Biochemist: How does a nanobody grip a patch of mostly greasy side chains while accommodating the charged R63, E67 and R76 among them? That is the problem posed by this site, largely helices and loops, on an ABM domain-containing protein from Nitrospirota.

The target is: MQKGAVRVVARVLAKQNKVEELHAILRGLFGPTRREAGCLSYELLRNEADPTDFTFIETWSSRAAMEAHLTRPHVRQAAMRLPELAAAPLDLRCYANAE

The starting nanobody is: QVQLQESGGGLVQAGGSLRLSCAASEHISFAFLFGWFRQAPGKEREFVAAINTVLDRTYYADSVKGRFTISRDNAKRTQYLQMSSLKPEDTAVYYCAAAFGIDGPRSAEEYDYWGQGTQVTVSS

In silico complex, binder last:
């Protein structure tokens, strides 16, 4: 783990009838996000027991890089789709290594 | 219809307290940034306070820091501005606002949605 790196877990719960549309919007974030300065990893997981639960696992080189990501146009554009596609507001949490 | 609605304005004596509320529609309740701005007659709209719900951060104009507190009740989709130690210079129309970005919490141009405003008058 790079010193100063930030680990992020961001959960987006789809509305029951919007799972595939939300998935497509979230997949659209990979290219732009992985090209951002400071993006060390950016993965999307789907809960095997709950197909509405999409969870990003992210690593950023610094807090500043992670916060800059949240200001990017591709993030804002996806965020504006959440009211129609998500069952709840974005749940984003930042973590440090606890080992 | 109405996406953001302020309430709680009124007339109050200097030194008093007032709590403003801003109810958001379900759509707007998904926004990342919620703010309060104010505009006195003949002046430009100025930043008062903001809350970033993604990073759990609050921001205050220097002129209100220590006297005003912004908070949000997500279950009620409502943000609050608790105002204490009010001064005549706090007299203004107060507007709530919301944005789906988190950049520039102090800049009015970064907010996508605005309420109608509520009058606060502080008498000396």
């Amino acid at each position: 783990m790079q010193k100063g790196a930030v680990r992020v877990v961001a959960r987006v719960l789809a509305k029951q009838n919007k799972v595939e549309e939300l998935h497509a919007i979230l997949r659209g974030l990979f290219g732009p996000t992985r090209r951002e300065a400071g993006c060390l990893s950016y993965e999307l997981l789907r809960n095997e027991a709950d197909p509405t639960d999409f969870t990003f696992i992210e690593t950023w080189s610094s807090r500043a890089a992670m916060e800059a990501h949240l200001t990017r146009p591709h993030v804002r554009q996806a965020a504006m789709r959440l009211p129609e596609l998500a069952a709840a507001p974005l749940d984003l949490r930042c973590y440090a290594n606890a080992e | 219809q109405v996406q953001l609605q302020e309430s709680g304005g009124g007339l109050v004596q200097a030194g008093g307290s007032l709590r403003l509320s801003c109810a958001a529609s379900e759509h707007i309740s998904f926004a990342f940034l919620f703010g309060w701005f104010r505009q006195a007659p003949g002046k430009e709209r100025e930043f008062v306070a903001a809350i970033n719900t993604v990073l759990d951060r609050t921001y205050y104009a220097d002129s209100v820091k220590g006297r005003f507190t912004i908070s949000r009740d997500n279950a009620k989709r409502t943000q609050y501005l608790q105002m204490s130690s009010l001064k005549p210079e706090d007299t203004a129309v107060y507007y709530c606002a919301a944005a789906f970005g988190i950049d520039g919490p102090r800049s009015a141009e970064e907010y996508d949605y605005w309420g109608q405003g509520t009058q606060v008058t502080v008498s000396s």

Structural biologist: Every structure and binding outcome here comes from computation, not measurement. Numbering runs sequentially along each chain, without an antibody scheme. Each candidate mutates the nanobody and is compared with the parent sequence, the best design so far.

Biochemist: Take F30V, in CDR1. What does the phenylalanine touch?

Structural biologist: It lies against target L82, P83, A86, A88 and P89. With valine, predicted affinity is far lower. V30 keeps most of those neighbors but loses A86, and the pose shifts. A small branched side chain probably cannot cover this nonpolar patch as the ring does.

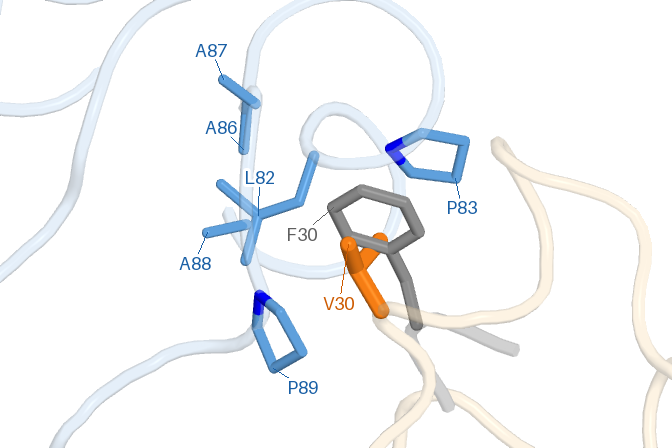
F30V near target L82, P83, A86, A88 and P89, with the old side chain gray, the new one orange and target residues blue. These views use one predicted model apiece and draw its polar contacts as dashes; the description keeps to bonds found in a majority of the models.

Biochemist: What about E110D, in CDR3?

Structural biologist: E110 makes a salt bridge and a backbone hydrogen bond with target R76. Predicted affinity is essentially unchanged. The shorter aspartate has no lasting contact with the target, so those interactions seem dispensable here.

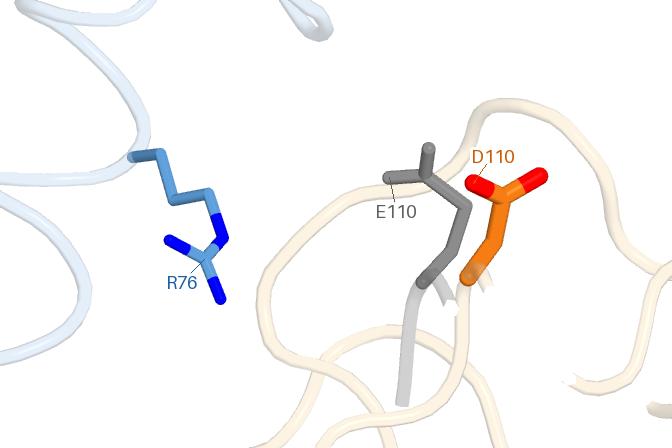
E110D beside target R76.

Biochemist: And F32Y together with I102L?

Structural biologist: F32, in CDR1, rests on target A79 and L90, while I102, in CDR3, meets target L70 and T71. The pair is computed to be unfavorable. Y32 only grazes L70, L102 moves to R76, and nanobody F100 loses target A79. The added hydroxyl may suit these nonpolar surroundings poorly, but either mutation could be responsible.

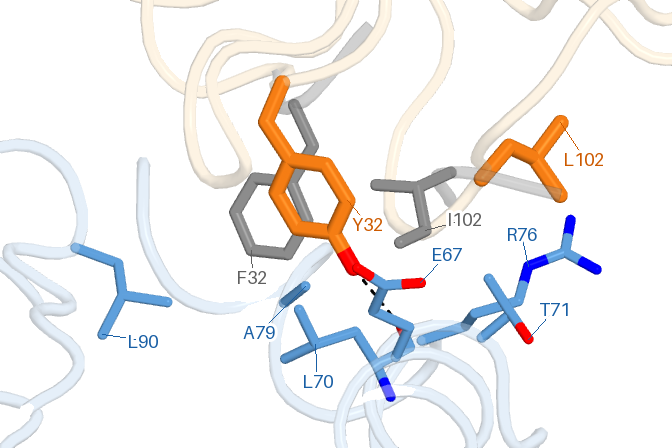
F32Y and I102L with target L70, T71, R76, A79 and L90.

Biochemist: In CDR2, what does V54P do?

Structural biologist: V54 sits against target L90 and L92. Predicted affinity stays about level. Proline just brushes L70 and L92, suggesting that a compact residue can serve here without snug packing.

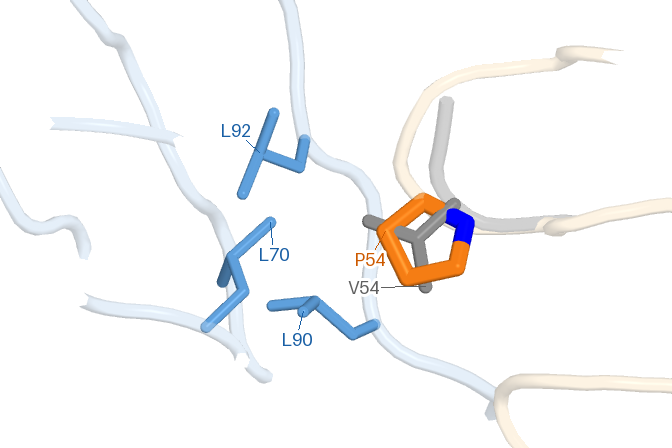
V54P among target L70, L90 and L92.

Biochemist: How does D112S fare?

Structural biologist: D112, in CDR3, forms a salt bridge with target R76. The mutation is computed to be roughly neutral. Serine makes no steady contact, and nanobody F100 slips off target A79. Nanobody E110, which pairs with the same arginine in the parent sequence, may make this bridge redundant.

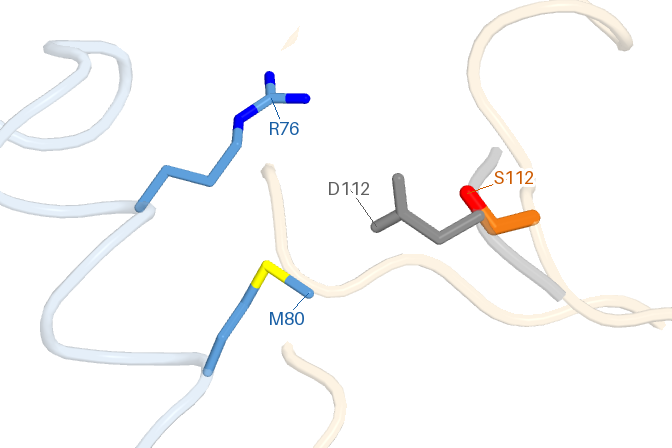
D112S near target R76 and M80.

Biochemist: S107D adds an acid to CDR3. Does that register?

Structural biologist: S107 has no regular partner on the target, and predicted affinity hardly moves. The aspartate finds none either, presumably being too distant for its charge to matter.

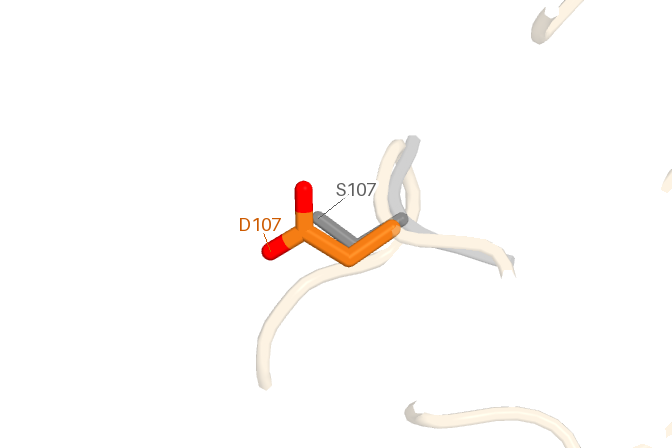
S107D, with no target residue close enough to be drawn.

Biochemist: What happens with V54M?

Structural biologist: The parent sequence still has valine against target L90 and L92. Methionine is computed to be strongly unfavorable. It touches L70 and L92 but gives up L90. Since proline also loses L90 without a penalty, the likelier trouble is a long side chain in limited space.

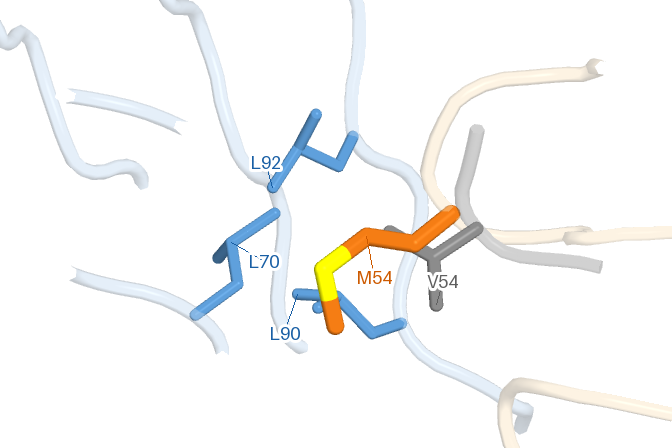
V54M with target L70, L90 and L92.

Biochemist: And the combination of R57K and D103P?

Structural biologist: R57, in CDR2, pairs with target E67 but also lies near the like charge of target R63. D103, in CDR3, touches target T71. Predicted affinity is higher, and both mutations enter the parent sequence. K57 keeps the E67 salt bridge without the close approach to R63. P103 has no steady contact, and nanobody I102 also leaves T71. Reduced repulsion or a stiffer loop could explain the gain, but the two mutations cannot be credited separately.

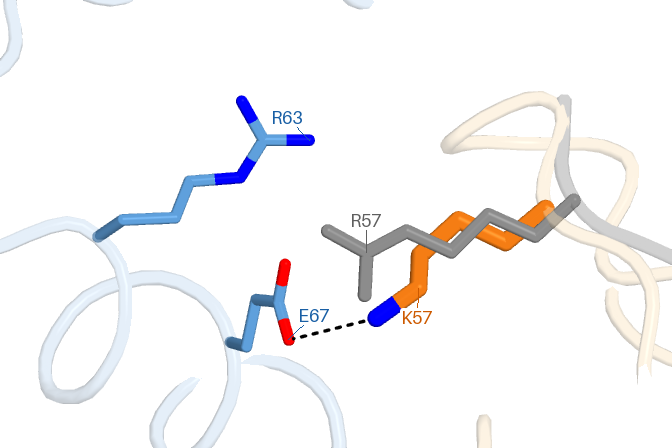
R57K beside target R63 and E67.

Biochemist: From that parent sequence, what about F30N with D112E?

Structural biologist: F30 covers target L82, P83, A86, A88 and P89, and D112 pairs with target R76. This candidate has much lower predicted affinity. E112 preserves the salt bridge, whereas N30 hydrogen-bonds to the A88 backbone and otherwise touches only P89. Lost nonpolar coverage is the probable cause, though the mutations come together.

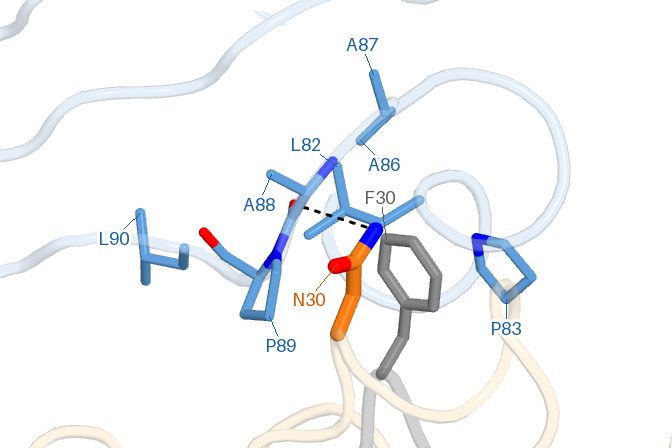
F30N with target L82, P83, A86, A88 and P89.

Biochemist: How does F32W compare?

Structural biologist: In this parent sequence, F32 contacts target A79, L82 and L90. Tryptophan is computed to be unfavorable. It retains A79 and L90 and reaches L70 and V75, but loses L82, while nanobody F100 loses A79. The larger ring may disturb its neighbor's fit, so touching more of the target need not help.

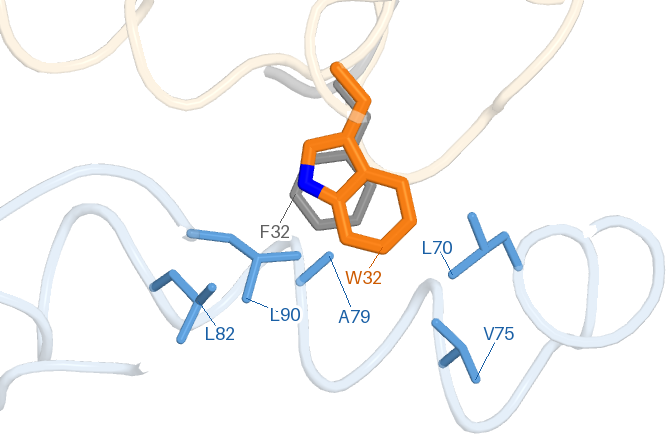
F32W among target L70, V75, A79, L82 and L90.

Biochemist: And A99D, in CDR3?

Structural biologist: A99 makes no consistent contact with the target. The mutation is computed to be favorable and joins the parent sequence. D99 forms a salt bridge with target R76. Unlike the acid at 107, this one has a positive partner within reach, which plausibly explains the gain.

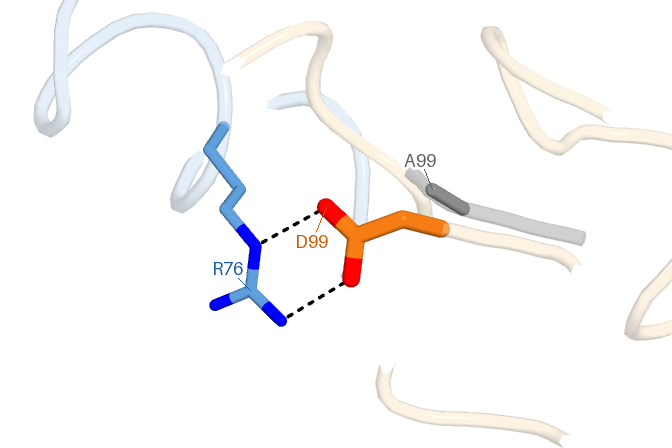
A99D beside target R76.

Biochemist: What does D99Q do from there?

Structural biologist: It replaces the aspartate now paired with target R76, and predicted affinity is lower. Glutamine only skims the arginine. A neutral amide cannot form a salt bridge, which supports the idea that charge matters at this position.

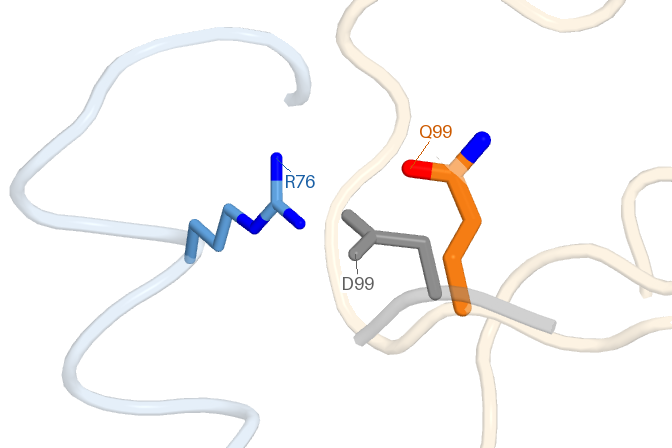
D99Q near target R76.

Biochemist: What about F30R?

Structural biologist: The ring again starts against target L82, P83, A86, A88 and P89. Arginine is computed to be highly unfavorable. It touches P83 and hydrogen-bonds to the A86 backbone, while nanobody V54 loses target L90. That polar contact appears to be poor compensation for the ring's hydrophobic packing.

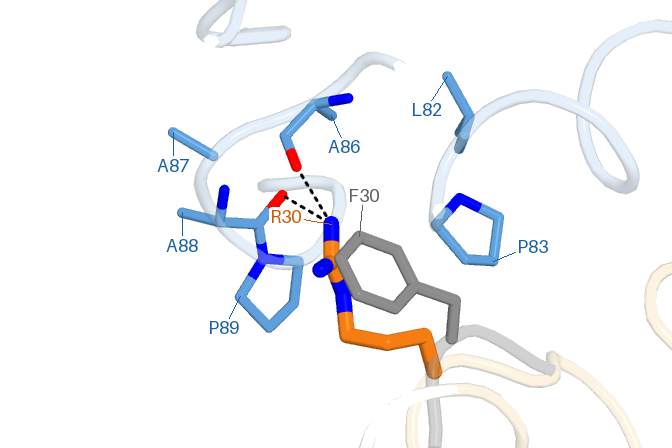
F30R with target L82, P83, A86, A88 and P89.

Biochemist: Suppose two phenylalanines become leucines, F30L and F100L?

Structural biologist: F30 occupies that same patch, and F100, in CDR3, lies against target A79, M80 and P83. Predicted affinity is far lower. No reliable pose emerges, so the new contacts cannot be described. Hydrophobicity without the rings' size and shape may be insufficient, although the loss cannot be divided between the positions.

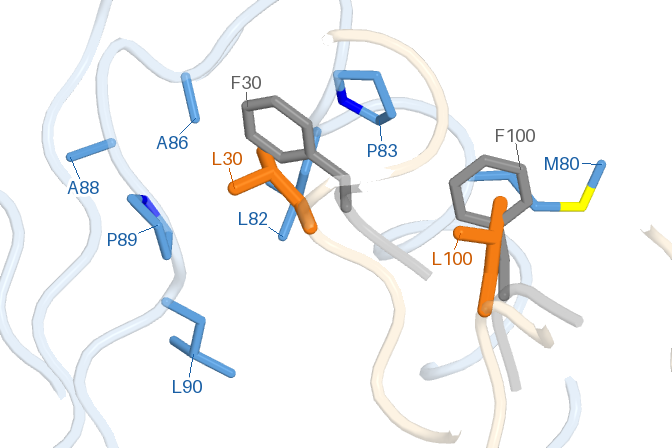
F30L and F100L with target M80, L82, P83, A86, A88 and P89.

Biochemist: And D99E with F100P?

Structural biologist: D99 pairs with target R76, and F100 spans target A79, M80 and P83. Together the mutations are computed to be unfavorable. E99 maintains the bridge, while P100 keeps A79 and M80 but misses P83. Proline's shorter reach or backbone constraint may be the cost, though the longer acid could contribute.

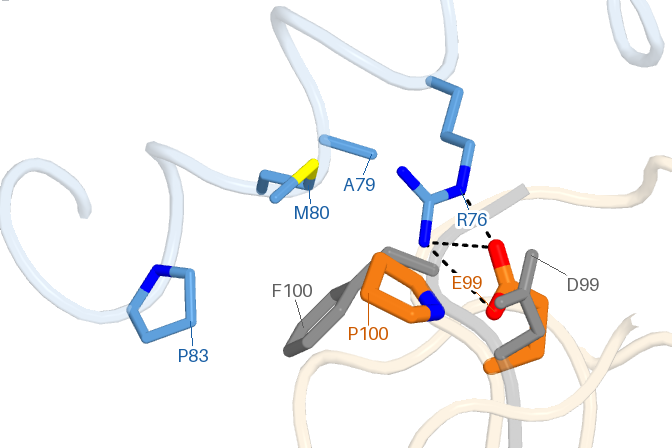
D99E and F100P near target R76, A79, M80 and P83.

Biochemist: Within CDR1, how do H27V and F30S behave?

Structural biologist: H27 leans on target P83, which F30 also contacts along with L82, A86, A88 and P89. The candidate's predicted affinity is much lower. V27 makes only glancing contact with M80 and P83, and S30 touches P83 and hydrogen-bonds to the A79 backbone. Over in CDR2, nanobody L55 loses target M66 and L70. Removing the ring may unsettle the wider interface, but H27V's share is unknown.

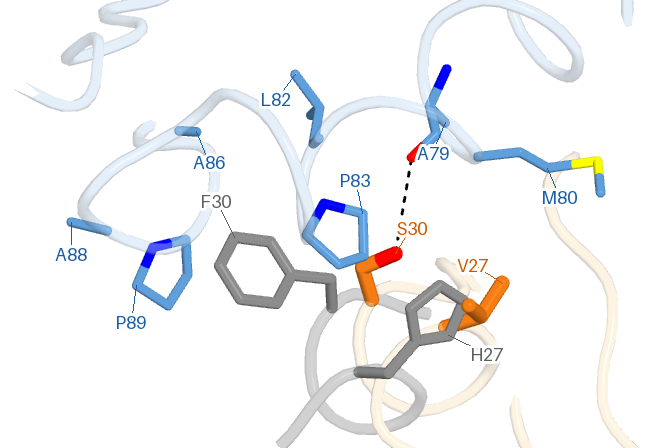
H27V and F30S with target A79, M80, L82, P83, A88 and P89.

Biochemist: What about F30R paired with F32L?

Structural biologist: F30 covers its patch from target L82 to P89, and F32 rests on target A79 and L90. This combination is computed to be very unfavorable. The pose is too uncertain to assign contacts. F30R alone already carries a large predicted penalty, so this says little about leucine at 32.

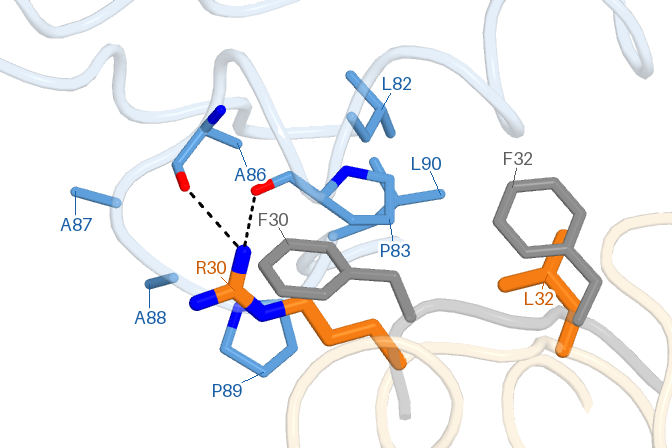
F30R and F32L with target L82, P83, A86, A88, P89 and L90.

Biochemist: Which design comes out best overall?

Structural biologist: The one carrying R57K, A99D and D103P. Its predicted affinity is far higher than the starting nanobody's, and its interface is modelled with confidence.

Its sequence is: QVQLQESGGGLVQAGGSLRLSCAASEHISFAFLFGWFRQAPGKEREFVAAINTVLDKTYYADSVKGRFTISRDNAKRTQYLQMSSLKPEDTAVYYCAADFGIPGPRSAEEYDYWGQGTQVTVSS

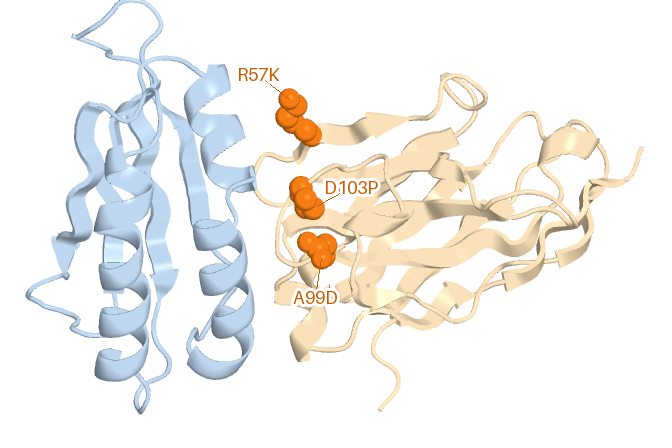
The whole final complex, with the target pale blue, the nanobody pale orange and side chains that differ from the start as orange spheres.

Biochemist: So what does this target want from a binder?

Structural biologist: The predictions favor a well-fitted nonpolar core with charged partners alongside. The clearest preference is phenylalanine at nanobody position 30, covering target L82, P83, A86, A88 and P89. They also favor keeping F32 against target A79 and L90, and F100 against target A79, M80 and P83, though F100 changes only in combinations. Position 54 suits a compact residue near target L92. Nanobody H27 on target P83, and L55 on target M66, E67 and L70, complete the packing, but their individual worth is untested.

For the charges, the predictions favor aspartate at 99 facing target R76, whereas the bridges from 110 and 112 each seem expendable in the starting design. Lysine at 57, paired with target E67, is favored together with proline at 103. They argue against small, polar or charged replacements at 30, tryptophan at 32, methionine at 54, and removing the negative charge at 99.